# Fitting an antibody to a charged patch on a Blastocystis HIT domain protein

Charged side chains are comfortable in water, so a binder that covers them must offer well-placed partners in return. Hydrophobic side chains ask instead for a close, nonpolar fit. This site on a HIT domain-containing protein from Blastocystis sp. subtype 1 makes both demands, with acids and bases crowded around a few oily residues.

Target sequence: MMHPGCAVRAMATGESTLFEKIANKSIPSKLLFEDDVCCAFYDVHPCAPVHFLVVPKKCENLTQLRYMRDDQEALVGHLMHVASKLAIREGLGDGYRIVVNDGKDALQSVFHLHIHVIGGKKCGWPPI

Starting antibody Fv: VH: EVQLVESGGGLVKPGGSLRLSCAASGYTISSYEIHWVRQAPGKGLEWIGYILPSSGNTHYNEKFKTRFTISVDKAKNSAYLQMNSLRAEDTAVYYCTRYDSVSFWLSYWGQGTLVTVSS VL: DIQMTQSPSSLSASVGDRVTITCRASEDIYGGLAWYQQKPGKVPKLLIYDADNLQTGVPSRFSGTGSGTDYTLTISSLQPEDVATYFCQQDTKRTYTFGQGTKLEIK

Antibody residues are marked HC (heavy chain) or LC (light chain), and unmarked residues belong to the target. Numbering runs sequentially along each chain rather than following an antibody scheme. All structures and effects on binding here are a computer model's predictions, not measurements.

At the start, the heavy chain covers the target strand around Phe33, while the light chain meets the helix bearing Lys85 and Arg89 and the loop beyond it. Each mutant is made from the current lead and compared with it.

## HC N57Y

Problem: What does an aromatic ring do in place of this CDR-H2 amide?

Solution: HC N57Y is predicted to be neutral. HC Asn57 hydrogen-bonds to the backbone of target Leu31, whereas tyrosine packs against Lys30. One contact apparently pays for the other, and the starting design remains the current lead.

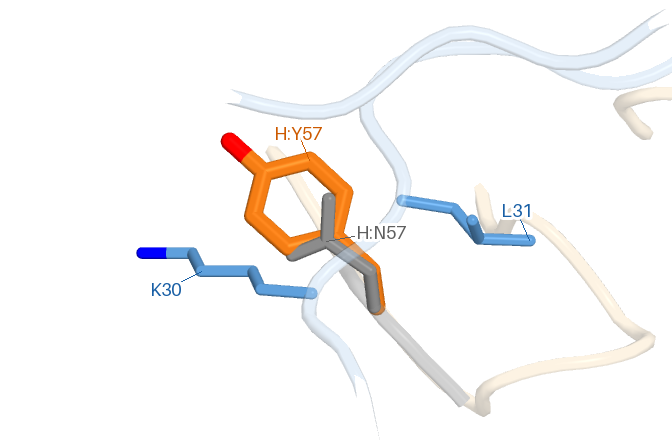
HC N57Y near target Lys30 and Leu31, with the old side chain in gray, the new one in orange and target residues in blue. The close-ups each come from a single predicted structure, whose polar contacts are dashed; the text counts only contacts that most of the models share.

## HC S54K, HC S55L and LC K93Y

Problem: How do three larger side chains in CDR-H2 and CDR-L3 fare?

Solution: This mutant is expected to be a much weaker binder. In the current lead, HC Ser54 lies against target Lys25 and hydrogen-bonds to Glu34, HC Ser55 touches Leu31, and LC Lys93 pairs its backbone with Ile88 and Arg89. The mutant has no reliable modelled placement. Crowding, or a new lysine beside Lys25, may be responsible, but the substitutions cannot be judged separately.

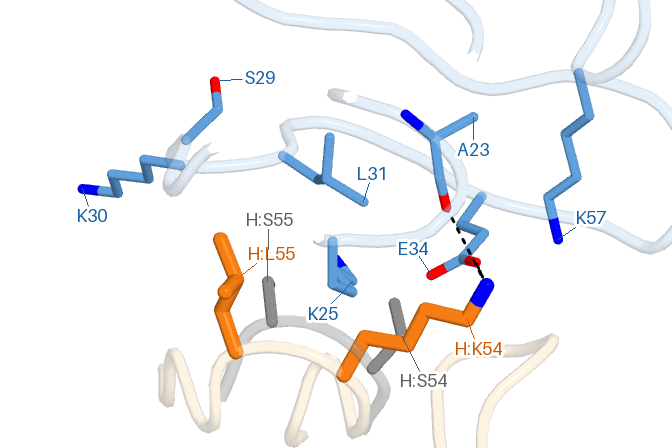
HC S54K and S55L, with target residues including Lys25, Leu31 and Glu34.

## LC G32S

Problem: What follows from giving this CDR-L1 glycine a small side chain?

Solution: LC G32S is expected to enhance affinity. Glycine makes no consistent contact, and serine only grazes target Lys85 and Ile88. Nearby, LC Thr92 trades a hydrogen bond to the Ile88 backbone for packing on that residue, and LC Arg94 gains a hydrogen bond to Tyr42. The benefit may therefore be indirect, through a settling of the light-chain loops. This mutant becomes the current lead.

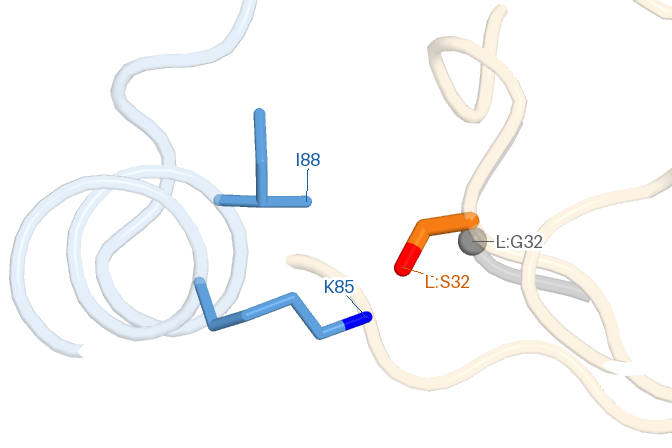
LC G32S beside target Lys85 and Ile88.

## HC S31K, HC F104Q and LC D50E

Problem: What happens with a lysine in CDR-H1, a glutamine in CDR-H3 and a longer acid in CDR-L2?

Solution: The combination is predicted to be strongly deleterious. HC Ser31 only skirts target residues Glu34 to Asp36, but HC Phe104 packs against Phe33, His78, His81, Val82 and Lys85, and LC Asp50 forms a salt bridge with Lys85. No convincing complex emerges for the mutant. A polar amide plausibly suits the Phe33 and Val82 surface poorly, though the other substitutions may share the blame.

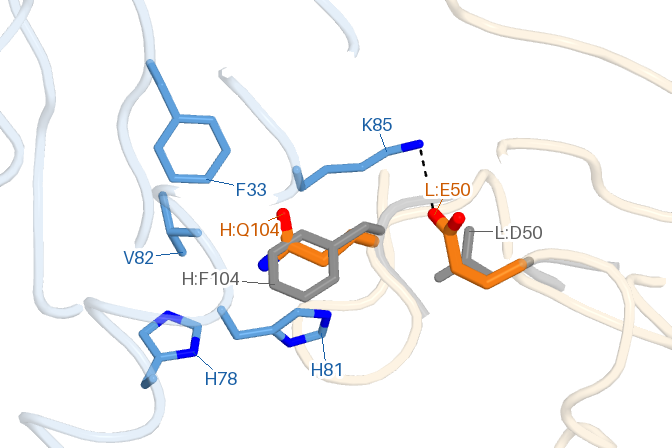
HC F104Q and LC D50E, with target Phe33, His78, His81, Val82 and Lys85.

## HC S54K, LC Y30L and LC D50Q

Problem: How does the CDR-H2 lysine behave alongside two different light-chain substitutions?

Solution: Together they are expected to reduce affinity sharply. They remove the HC Ser54 hydroxyl that bonds to target Glu34, the LC Tyr30 hydroxyl that bonds to Asp94, and the LC Asp50 charge that pairs with Lys85. Losing three polar links at once could explain why the model cannot place this mutant with confidence.

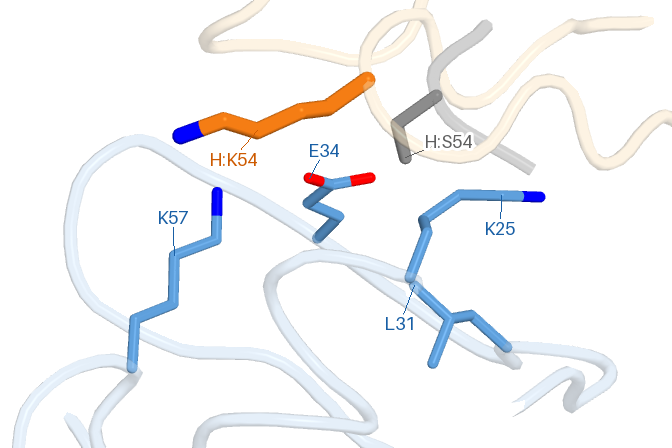
HC S54K near target Lys25, Leu31, Glu34 and Lys57.

## HC Y99F

Problem: Does the hydroxyl on this CDR-H3 ring matter?

Solution: Removing it with HC Y99F is predicted to be beneficial. Both rings pack on target Phe33. Elsewhere, HC Ser101 gains a hydrogen bond to Asp35, while HC Phe104 loses contact with His78 and His81. A purely nonpolar ring may sit more comfortably here, letting the loop adjust. The substitution joins LC G32S in the current lead.

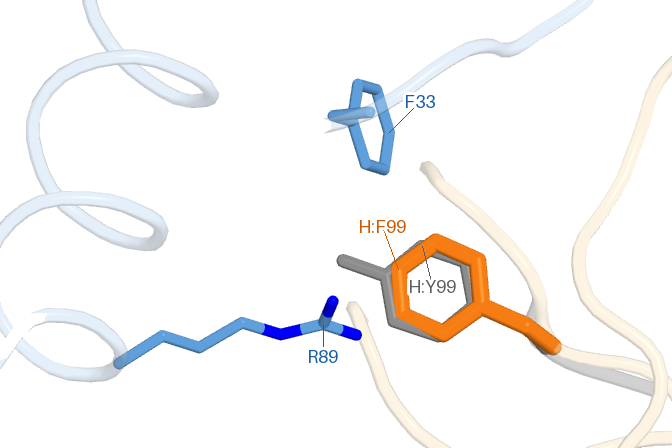
HC Y99F with target Phe33 and Arg89.

## HC E33D

Problem: What if this CDR-H1 acid is one carbon shorter?

Solution: HC E33D is predicted to be very harmful. Glutamate forms a salt bridge with target Arg89, whereas aspartate loses it and merely brushes Glu34. Arg89 finds new partners in LC Asp91 and the HC Phe104 backbone, but the hydrogen bonds from HC Ser101 to Asp35 and from LC Ser32 to Lys85 disappear. Reach seems to matter as much as charge, so glutamate stays.

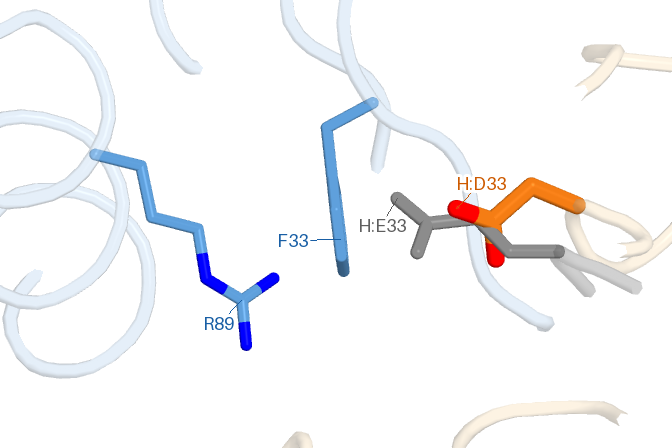
HC E33D with target Phe33 and Arg89.

## HC S101H

Problem: What does an imidazole do in place of this CDR-H3 serine?

Solution: HC S101H is predicted to be harmless, with no clear gain. Serine hydrogen-bonds to target Asp35, while histidine packs on Phe33 and Asp35 and bonds to the Glu34 backbone. However, HC Tyr32 loses its hold on Asp35 and Asp36. The changes appear to cancel, and the current lead keeps serine.

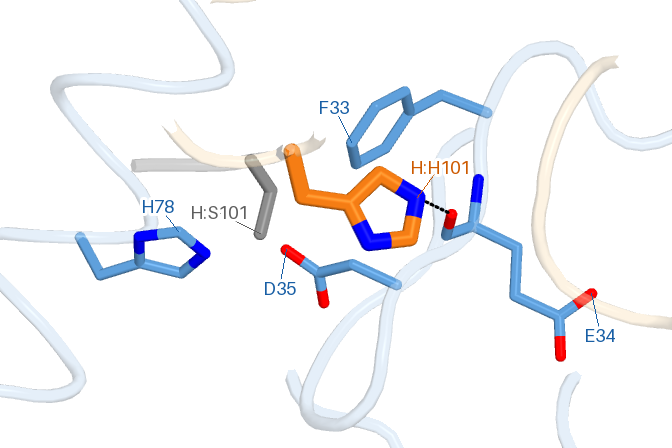
HC S101H among target Phe33, Glu34, Asp35 and His78.

## HC S54G

Problem: What happens when this CDR-H2 side chain is removed altogether?

Solution: Affinity is expected to stay about the same with HC S54G. The serine's hydrogen bond to target Glu34 goes, and glycine makes only glancing contact with Lys25 and Glu34. That bond seems to be worth little, so its loss is unlikely to explain the earlier HC S54K mutants. The current lead is unchanged.

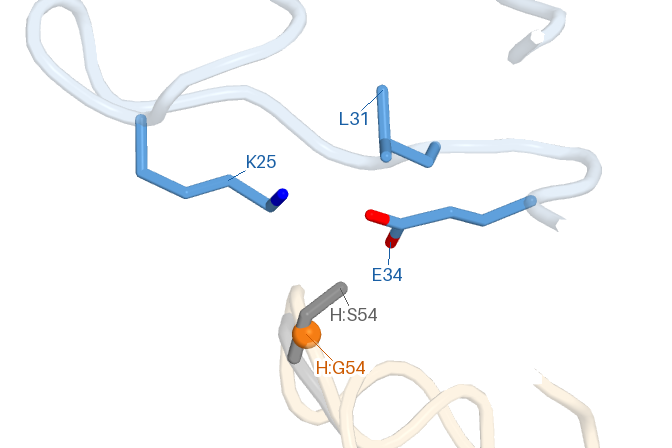
HC S54G near target Lys25, Leu31 and Glu34.

## HC L52F, HC F104Y and LC D50E

Problem: How do three chemically conservative enlargements add up?

Solution: The result is expected to be a far weaker binder, with no dependable modelled pose. In the current lead, HC Leu52 lies along target Leu31, Leu32 and Phe33, HC Phe104 rests on Phe33, Val82 and Lys85, and LC Asp50 pairs with Lys85. Extra bulk may overfill these contacts, although no single cause is isolated.

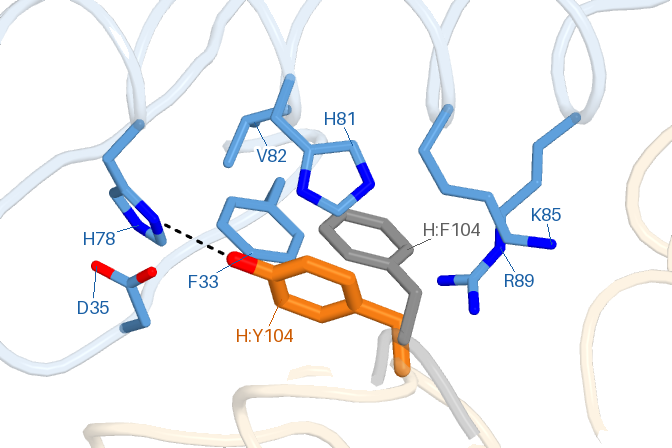
HC F104Y, with target residues including Phe33, Val82, Lys85 and Arg89.

## HC Y32K, HC S101H and LC D50P

Problem: What comes of a CDR-H1 lysine combined with the CDR-H3 histidine and a CDR-L2 proline?

Solution: This set is expected to reduce affinity. HC Tyr32 packs on target Asp35 and Asp36 and hydrogen-bonds to the latter, whereas lysine offers just a salt bridge to Asp36. HC His101 again touches Phe33 and Asp35, and proline gives up the LC Asp50 salt bridge to Lys85. Since histidine alone is predicted to be neutral, suspicion falls on the other two substitutions.

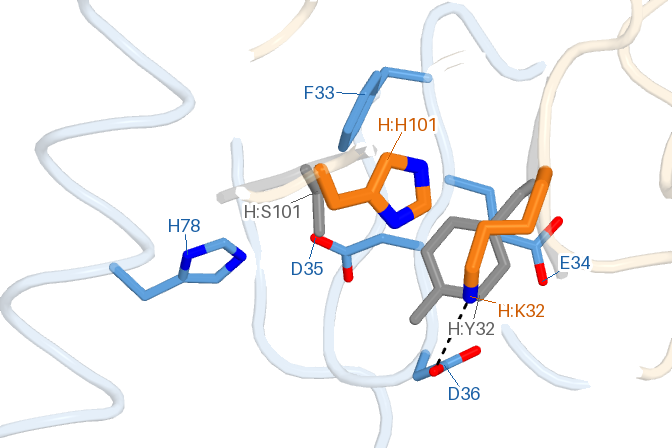
HC S101H and Y32K near target Phe33, Glu34, Asp35 and Asp36.

## HC Y32E, HC S101G and LC S32D

Problem: What is the effect of two new acids and a glycine?

Solution: The trio is predicted to be deleterious. LC Asp32 upgrades serine's hydrogen bond with target Lys85 to a salt bridge and packs on Ile88. But HC Glu32 hardly reaches Asp35, and HC Gly101 loses its contact with that residue. HC Ser31 gains backbone bonds nearby, apparently too little to compensate. Repulsion between the new glutamate and the target's acidic loop is one plausible cost.

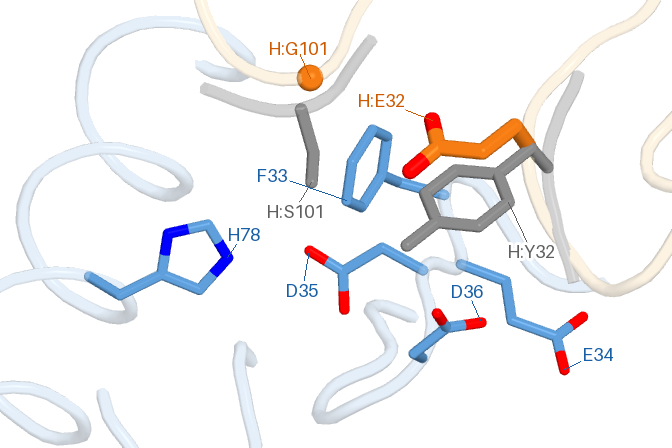
HC Y32E and S101G near target Glu34, Asp35 and Asp36.

## HC N57D, HC F104L and LC D91V

Problem: What happens when CDR-H2 gains an acid, CDR-L3 loses one and a CDR-H3 ring becomes aliphatic?

Solution: This mutant is expected to be a stronger binder. HC Asp57 keeps the bond to the target Leu31 backbone and adds a salt bridge to Lys25. HC Leu104 covers Phe33, Val82 and Lys85, as phenylalanine does. LC Asp91, by now only loosely near Lys85 and Arg89, gives way to a valine that packs on Arg89.

HC Ser31, HC Glu33 and HC Tyr50 also gain hydrogen bonds to the target backbone, while HC Ser101 and LC Ser32 lose their bonds to Asp35 and Lys85. Better charge placement may be the reason, but credit belongs to the set. All three enter the current lead.

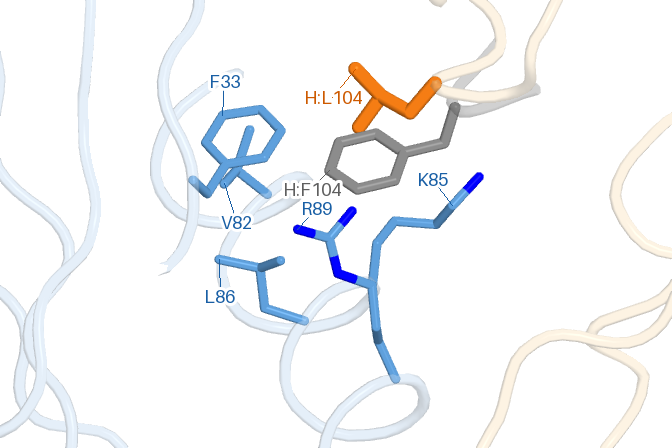
HC F104L with target Phe33, Val82, Lys85, Leu86 and Arg89.

## HC F99Y

Problem: What does restoring the CDR-H3 hydroxyl do in these altered surroundings?

Solution: HC F99Y is predicted to be harmful. Phenylalanine packs on target Phe33 and Asp35, while tyrosine trades that packing for a hydrogen bond to Arg89. The backbone bond between HC Glu33 and Glu34 also goes, as does LC Thr92's packing on Ile88. The hydroxyl appears unwelcome in both backgrounds, so phenylalanine stays.

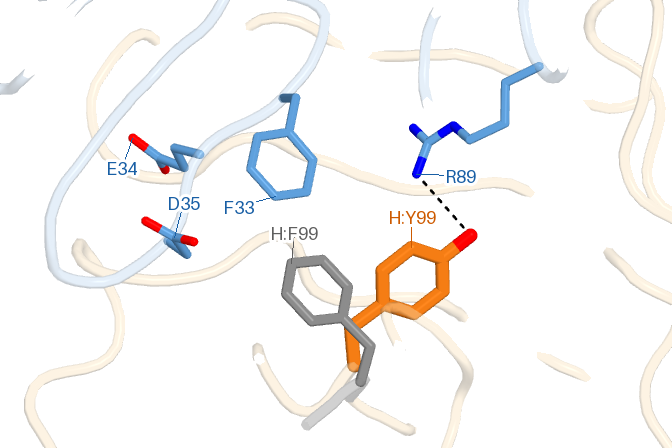
HC F99Y with target Phe33, Glu34, Asp35 and Arg89.

## The final design

The best design carries HC N57D, HC Y99F, HC F104L, LC G32S and LC D91V. It is expected to be a much stronger binder than the start, and its interface is modelled with confidence.

Final sequence: VH: EVQLVESGGGLVKPGGSLRLSCAASGYTISSYEIHWVRQAPGKGLEWIGYILPSSGDTHYNEKFKTRFTISVDKAKNSAYLQMNSLRAEDTAVYYCTRFDSVSLWLSYWGQGTLVTVSS VL: DIQMTQSPSSLSASVGDRVTITCRASEDIYGSLAWYQQKPGKVPKLLIYDADNLQTGVPSRFSGTGSGTDYTLTISSLQPEDVATYFCQQVTKRTYTFGQGTKLEIK

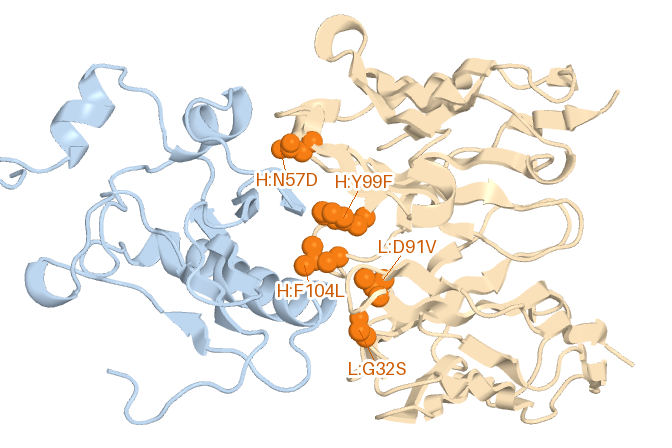
The final complex, with the target pale blue, the binder pale orange and the substituted side chains as orange spheres.

## What this target wants

The predictions favor nonpolar cover for target Phe33 and its neighbors, from HC Leu52, HC Phe99 and HC Leu104. Around that core they favor acids that reach their partners: HC Glu33 to Arg89, LC Asp50 to Lys85 and HC Asp57 to Lys25. HC Tyr32 and LC Tyr30 combine packing with hydrogen bonds to Asp36 and Asp94. On the helix side, the favored design has a small serine at LC 32, valine at LC 91 and CDR-L3 backbone bonds to Arg89.

The clearest things to avoid are a shorter acid at HC 33 and a hydroxyl on the HC 99 ring. The predictions also disfavor lysine at HC 54, charge at HC 32, polar groups at HC 104 and replacing LC Asp50, though that evidence comes only from combined substitutions.